# Side-chain substitutions in a nanobody against an Amphi-Trp domain

The target is an Amphi-Trp domain-containing protein from Nitrincola, and the sequence here may be just one domain of it.

Target: MSKKRSFHHESLQEPDQISGILSALIEGFEKGSIKLDDGSGKIKLKPEGLLNLDLLASKESGLNRLCIKISWRDQCTKKNAENTPPLKISGS

Starting nanobody: QVQLQESGGGLVQAGGSLRLSCVASGRTEDLGAIVWFRQAPGKERKFVAAIGSKWINYAESVKGRFTISRDNAKNTVHLQMNSLKPEDTAVYYCHSFSLARFKHYWGKGTQVTVSS

A model of the two together, with the target as the first chain:
Amino acid sequence: MSKKRSFHHESLQEPDQISGILSALIEGFEKGSIKLDDGSGKIKLKPEGLLNLDLLASKESGLNRLCIKISWRDQCTKKNAENTPPLKISGS
Amino acid sequence: QVQLQESGGGLVQAGGSLRLSCVASGRTEDLGAIVWFRQAPGKERKFVAAIGSKWINYAESVKGRFTISRDNAKNTVHLQMNSLKPEDTAVYYCHSFSLARFKHYWGKGTQVTVSS
Repeated sequence: MSKKRSFHHESLQEPDQISGILSALIEGFEKGSIKLDDGSGKIKLKPEGLLNLDLLASKESGLNRLCIKISWRDQCTKKNAENTPPLKISGS
Repeated sequence: QVQLQESGGGLVQAGGSLRLSCVASGRTEDLGAIVWFRQAPGKERKFVAAIGSKWINYAESVKGRFTISRDNAKNTVHLQMNSLKPEDTAVYYCHSFSLARFKHYWGKGTQVTVSS
């Protein structure tokens, strides 16, 4: 029952290279499809709906860290997603 | 197997205009956005502008003066540079990153020189 798919990549990148990678990620979010493949691992992600953003930045004695974690559940986690009643919010 | 090639650089007086082109060839199906960077002598390479399928972004220093666009030729991106200033002098590089190959692609660069 191992259904865990993962992609992991580590490398040293100059700041302009990071900007290029981020630009490709922007395109992936805009298209609703992010396919990652570095030859040793691959995964495909389909971001849609509300996404959870967890952003952490720290600066400690010359060590700087920026961590961006984006997570979401599939919109059709059950086969009845289109049968979910719309949220109704009523005022006075 | 992917090649990016810039063209359109040259010498121009301040206030003038240039139009750069970036042509992508080879297996371009998996390329991400097309990004322009520039590098002044002795400086780091800096972001200029980017174009994706439904989005465009500019560095603050070039907003209102530069326009990035995609040609009907599909694999060509243009950078129209108006109201050029001496500080725009740099080698301009065309770039794309493929998430599906996890690889950077760079052109060789084109020199833009703006005289005062």

The site comprises a helical stretch from target Asp16 to Glu30, a strand from Ile34 to Asp37, and loop residues including Phe7, His9 and Asp38. Numbering runs sequentially along each chain rather than following an antibody scheme.

All structures and binding effects here are computed estimates that no experiment has checked. Each step makes substitutions in the nanobody and is compared with the baseline, the best design up to that point.

## 1. Ala50Gly and Lys54Ile

Both positions are in CDR2. Ala50 has no consistent contact with the target, and Lys54 only grazes target Glu30.

The pair ranks far lower, and the model cannot place the variant reliably. Such sparse contacts do not explain the drop, though glycine may loosen the fold and isoleucine removes a positive charge near an acidic surface.

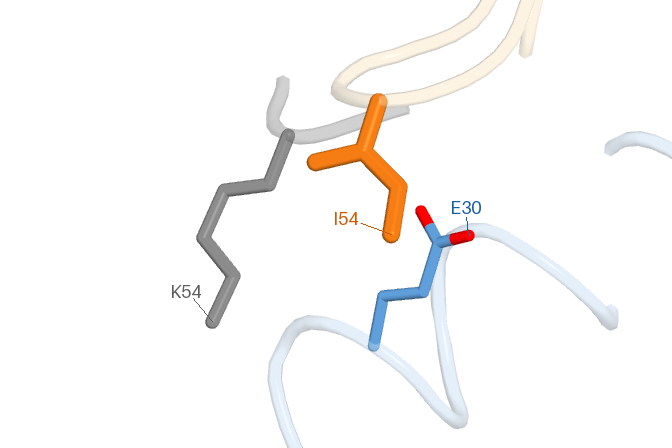
Lys54Ile beside target Glu30, with the old side chain gray, the new one orange and target residues blue. The close-ups each come from a single predicted structure, whose polar contacts are dashed; only those that persist from model to model count as bonds in the text.

## 2. Phe97Asn and Phe102Leu

In CDR3, Phe97 rests against target Ile21 and Ala24. Phe102 contacts target Phe7, His9 and Asp38, and its backbone hydrogen bonds to that of Asp37.

This variant comes out far behind in the prediction, with an uncertain binding mode. Removing both rings probably costs nonpolar contact, and asparagine is a poor match for the helix's hydrophobic patch.

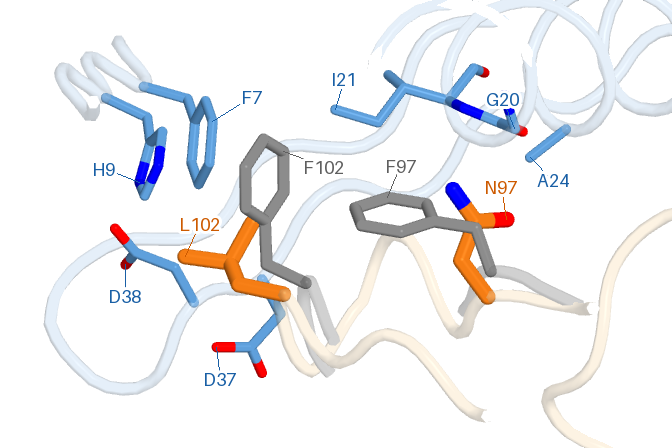
Phe97Asn and Phe102Leu, overlaid on the baseline pose, near target Phe7, His9, Ile21 and Ala24.

## 3. Ser53Asn and Lys54His

CDR2's Ser53 hydrogen bonds to target Glu27 through both backbone and side chain, while Lys54 lies at the fringe by Glu30.

The design ranks lower and has no dependable placement. Serine's short hydroxyl may reach the carboxylate at a geometry asparagine cannot match, although the lost lysine charge could also matter.

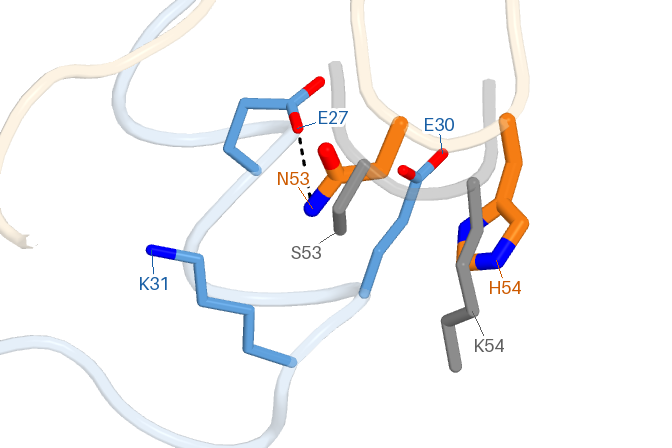
Ser53Asn and Lys54His near target Glu27, Glu30 and Lys31.

## 4. Gly52Ala and Ser53Gly

Gly52 in CDR2 just brushes target Glu27, the residue held by Ser53.

Together these substitutions are predicted to weaken binding, and the complex is poorly defined. Glycine at 53 has no hydroxyl to offer, and a methyl at 52 may crowd the loop.

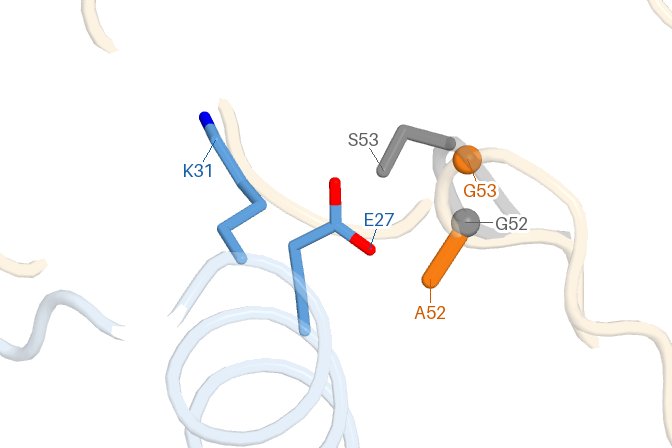
Gly52Ala and Ser53Gly, overlaid on the baseline pose, by target Glu27 and Lys31.

## 5. Ser53Asp and Trp55Tyr

Like Ser53, CDR2's Trp55 hydrogen bonds to target Glu27. It also lies across Ser23, Ile26 and Glu30.

The prediction puts this pair behind, without settling on an orientation. Aspartate would plausibly repel Glu27, and tyrosine covers less helix than tryptophan.

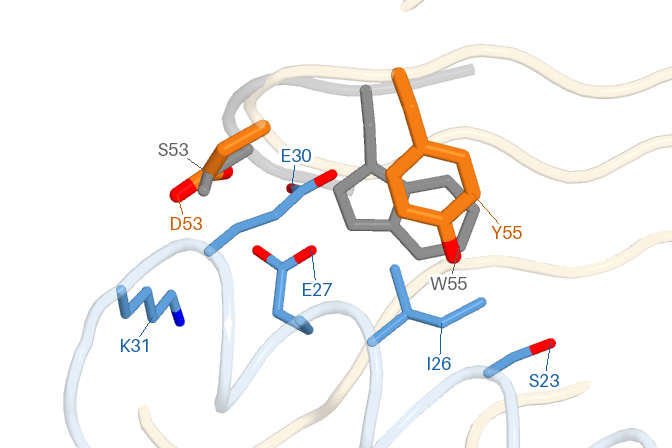
Ser53Asp and Trp55Tyr beside target Ser23, Ile26, Glu27 and Glu30.

## 6. Ser53Pro and Phe102Trp

These positions work at opposite ends of the site: Ser53 at target Glu27, and Phe102 at Phe7, His9, Asp37 and Asp38.

The combination ranks far lower, leaving no trustworthy contacts to inspect. Proline has neither a backbone NH nor a hydroxyl to donate to Glu27, making it a likely culprit, but this step cannot separate the substitutions.

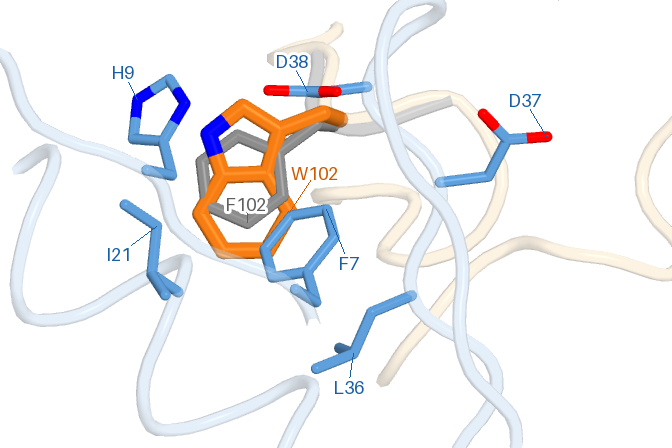
Phe102Trp among target Phe7, His9, Asp37 and Asp38.

## 7. Ala100Arg and Phe102His

CDR3 runs alongside the target strand here. Ala100 touches target Lys35 and pairs with its backbone, while Phe102 pairs with Asp37 and sits against Phe7 and His9.

Binding is predicted to weaken, and the docking is uncertain. Arginine brings a like charge close to Lys35, and histidine is smaller and more polar than phenylalanine. Either could be responsible.

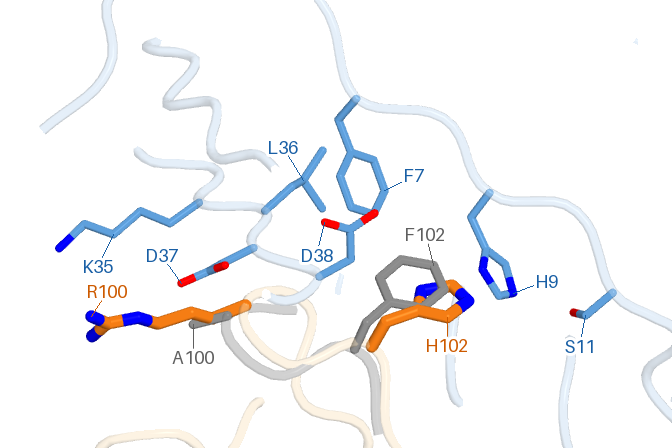
Ala100Arg and Phe102His near target Phe7, His9, Lys35 and Asp37.

## 8. Ala50Leu and Trp55Phe

Ala50 makes no lasting target contact, whereas Trp55 covers target Ser23, Ile26 and Glu30 and hydrogen bonds to Glu27.

This design comes out behind in the prediction. Leu50 only skims target Ser23. Phe55 lies against Ile26, Glu27 and Glu30 but loses the Ser23 contact and the hydrogen bond. Elsewhere, nanobody Phe97 gains target Gly20, and framework Phe37 loses Ser19. The missing indole NH is a reasonable explanation, though Leu50 may contribute.

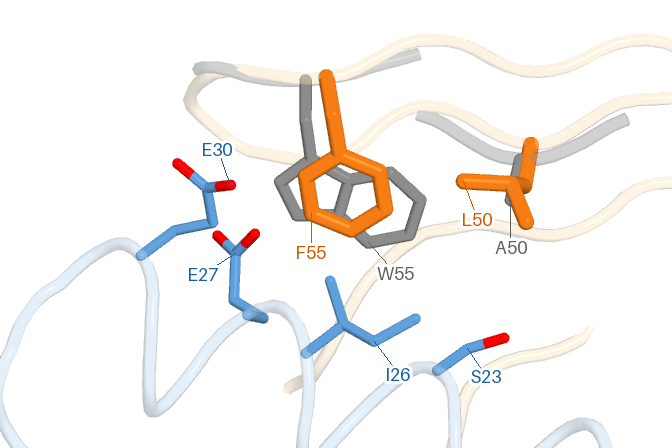
Ala50Leu and Trp55Phe beside target Ser23, Ile26, Glu27 and Glu30.

## 9. Gly52Ser and Phe97Ile

Gly52 makes glancing contact with target Glu27, and Phe97 covers Ile21 and Ala24.

A large drop in rank follows, and the model finds no convincing arrangement. Isoleucine stays hydrophobic, but its branched shape may fit the helix less well than a flat ring. Position 52 may also lack room for a side chain.

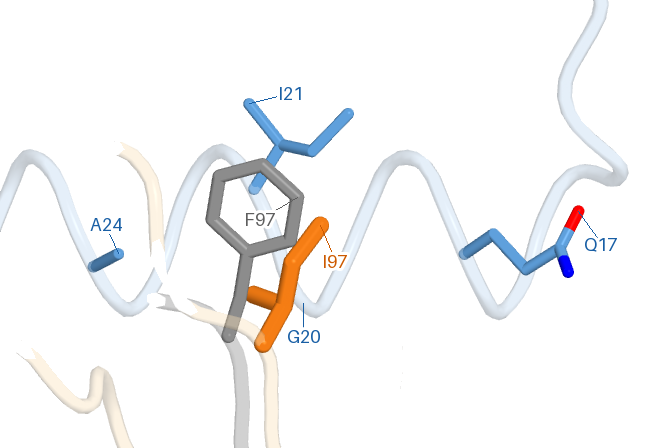
Phe97Ile facing target Gln17, Gly20, Ile21 and Ala24.

## 10. Ser53Pro and Leu99Pro

Ser53 holds target Glu27. CDR3's Leu99 nestles among target Ala24, Leu25 and Leu36, between helix and strand, and makes a backbone hydrogen bond with Asp37.

The variant ranks far lower and cannot be positioned with confidence. The prolines probably disturb both anchors by restricting the backbone and replacing the side chains that contact the target.

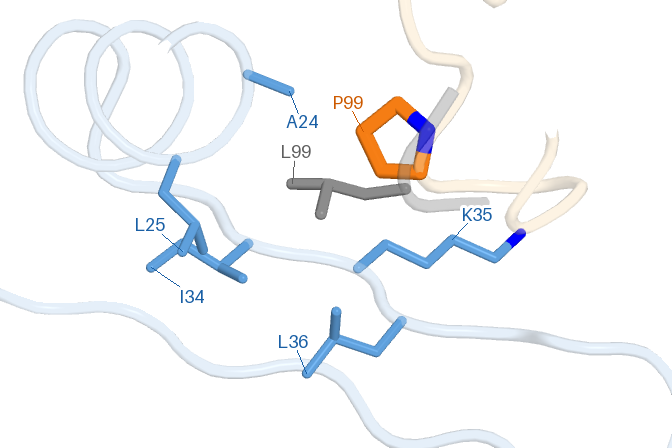
Leu99Pro, overlaid on the baseline pose, near target Ala24, Leu25 and Leu36.

## 11. Gly32Thr and Val35Ile

Both CDR1 residues are marginal contacts, Gly32 with target Ala24 and Val35 with Ser23.

This pair is predicted to strengthen binding and becomes the baseline. Thr32 sits against target Glu27 and hydrogen bonds to it, while Ile35 lightly meets Ser19, Gly20 and Ser23. Nanobody Ala33 gains contact with Glu27 and Phe97 with Gly20, while Phe37 loses Ser19 and Trp55 loses Glu30. Another neutral donor for the carboxylate looks helpful, although isoleucine's extra bulk may share the credit.

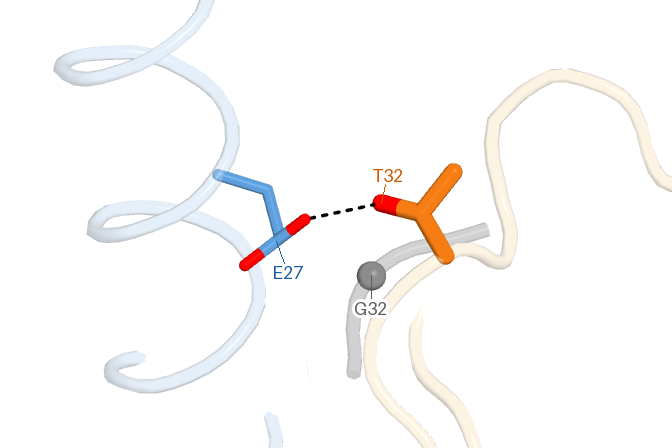
Gly32Thr beside target Glu27, with the earlier nanobody overlaid on the new pose.

## 12. Gly52Pro and Leu99Gly

Gly52 lies at the edge of target Glu27, and Leu99 fills the space by Ala24, Leu25 and Leu36.

Against the new baseline, the design falls far behind in the prediction, with its position unresolved. Glycine would leave that hydrophobic space empty, and proline may distort CDR2.

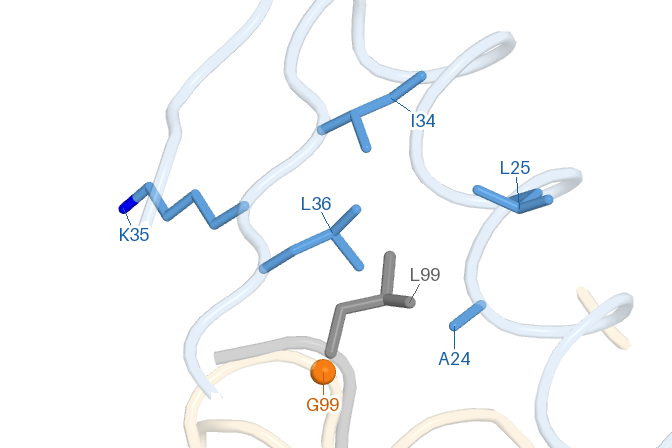
Leu99Gly near target Ala24, Leu25 and Leu36.

## 13. Ala100Ser and Phe102Trp

Ala100 contacts target Lys35 and pairs with its backbone. In this baseline, Phe102 touches target Phe7, His9, Leu36 and Asp38 and pairs with Asp37.

The variant ranks higher, so both substitutions join Thr32 and Ile35 in the baseline. Trp102 loses Leu36 but keeps the other contacts and adds a hydrogen bond to His9. Ser100 gives up the Lys35 backbone bond and only brushes Lys35 and Asp37.

A larger ring with its own donor plausibly explains the gain, though it is never tested alone. Its acceptance here also points toward Ser53Pro as the trouble in step 6.

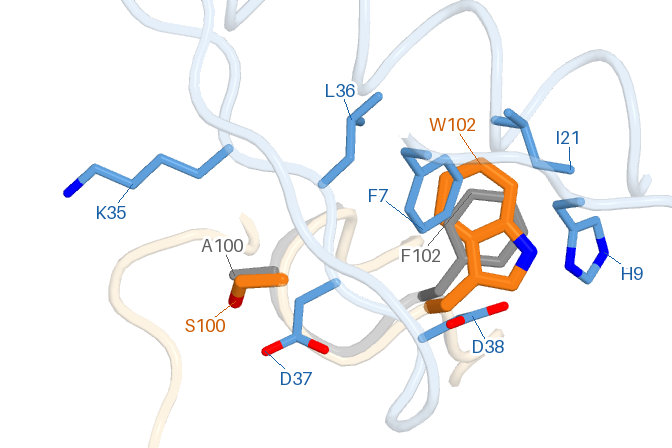
Ala100Ser and Phe102Trp near target Phe7, His9, Lys35, Asp37 and Asp38.

## 14. Ile35Arg and Leu99Arg

Ile35 sits loosely over target Ser19, Gly20 and Ser23, while Leu99 is tucked against Ala24, Leu25 and Leu36.

Predicted binding weakens sharply, and no reliable complex emerges. Although the site has many acidic residues, these positions face uncharged surface, where burying a long, charged side chain is probably costly.

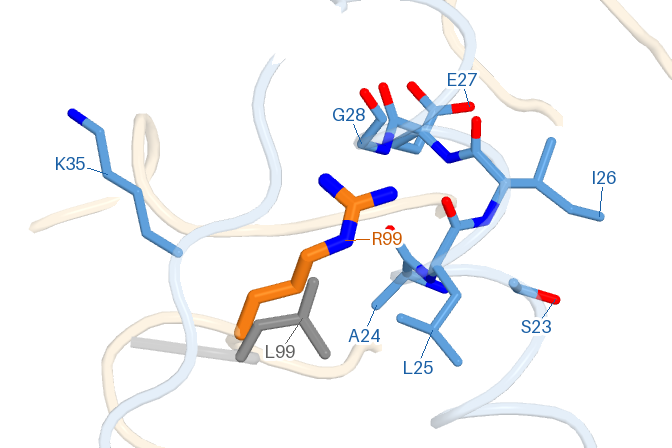
Leu99Arg, overlaid on the baseline pose, near target Ala24, Leu25 and Lys35.

## 15. Phe97Tyr and Leu99Phe

Phe97 lies over target Gly20, Ile21 and Ala24, next to Leu99's niche at Ala24, Leu25 and Leu36.

These substitutions rank far lower, with the binding mode in doubt. Both add bulk, which suggests a tight fit, and tyrosine's hydroxyl may have no partner on this nonpolar patch.

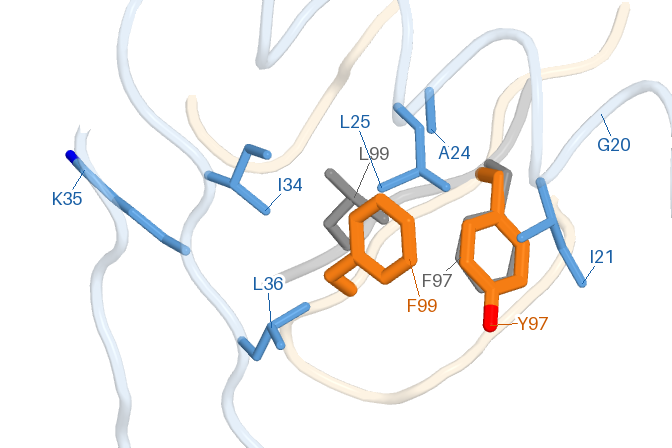
Phe97Tyr and Leu99Phe against target Gly20, Ile21, Ala24, Leu25 and Leu36.

## 16. Ser53Arg and Leu99Ile

Ser53 hydrogen bonds to target Glu27, and Leu99 contacts Ala24, Leu25 and Leu36 while pairing with Asp37.

The result is far behind in the prediction and has no clear placement. Arginine complements glutamate in charge but may be too long here. Isoleucine branches closer to the backbone than leucine and may not reach as deeply.

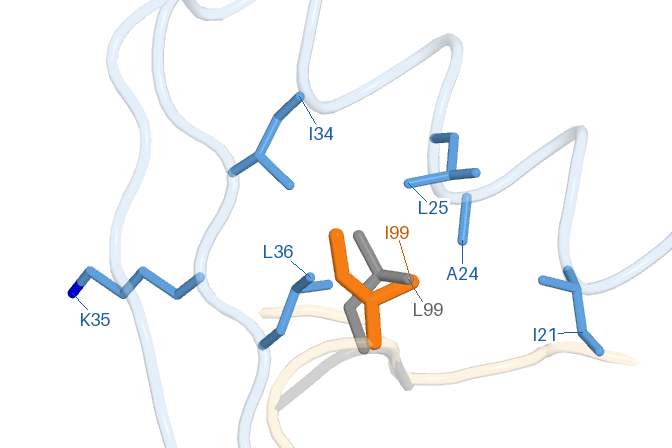
Leu99Ile near target Ile21, Ala24, Leu25 and Leu36.

## What this target wants from a binder

The best design comes from step 13 and carries Gly32Thr, Val35Ile, Ala100Ser and Phe102Trp. It ranks far higher than the start, with moderate confidence in its predicted interface.

Final nanobody: QVQLQESGGGLVQAGGSLRLSCVASGRTEDLTAIIWFRQAPGKERKFVAAIGSKWINYAESVKGRFTISRDNAKNTVHLQMNSLKPEDTAVYYCHSFSLSRWKHYWGKGTQVTVSS

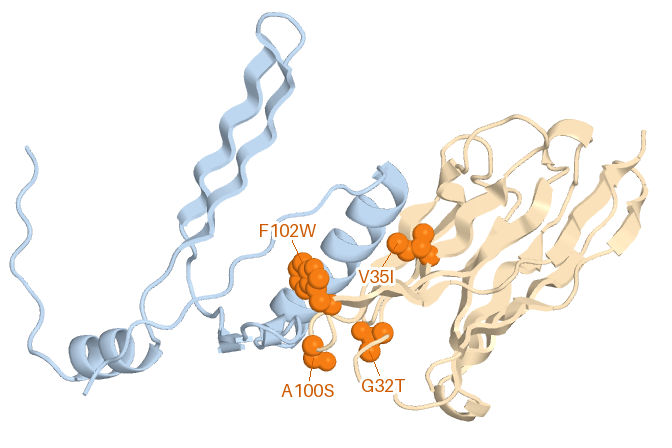
The final complex, with the target pale blue, the nanobody pale orange and the substituted side chains as orange spheres.

The predictions favor neutral hydrogen-bond donors around target Glu27, supplied by nanobody Thr32, Ser53 and Trp55. They also favor closely fitted hydrophobic side chains: Phe97 over target Gly20, Ile21 and Ala24, and Leu99 between helix and strand. Position 102 appears to suit a large aromatic by target Phe7 and His9, and the backbones at 99 and 102 pair with target Asp37.

Supporting contacts go untested. Nanobody His95 meets target Gly20, and His104 meets Gln13, Gln17 and Ile21. Framework Arg45 forms salt bridges with target Glu14 and Asp16, while Phe37 and Trp106 rest against Asp16.

The predictions discourage proline at the anchors, buried charges, and replacing Gly52, Ser53, Trp55, Phe97 or Leu99, even with similar residues. Because every substitution is tested in a pair, these position-by-position preferences remain inferences.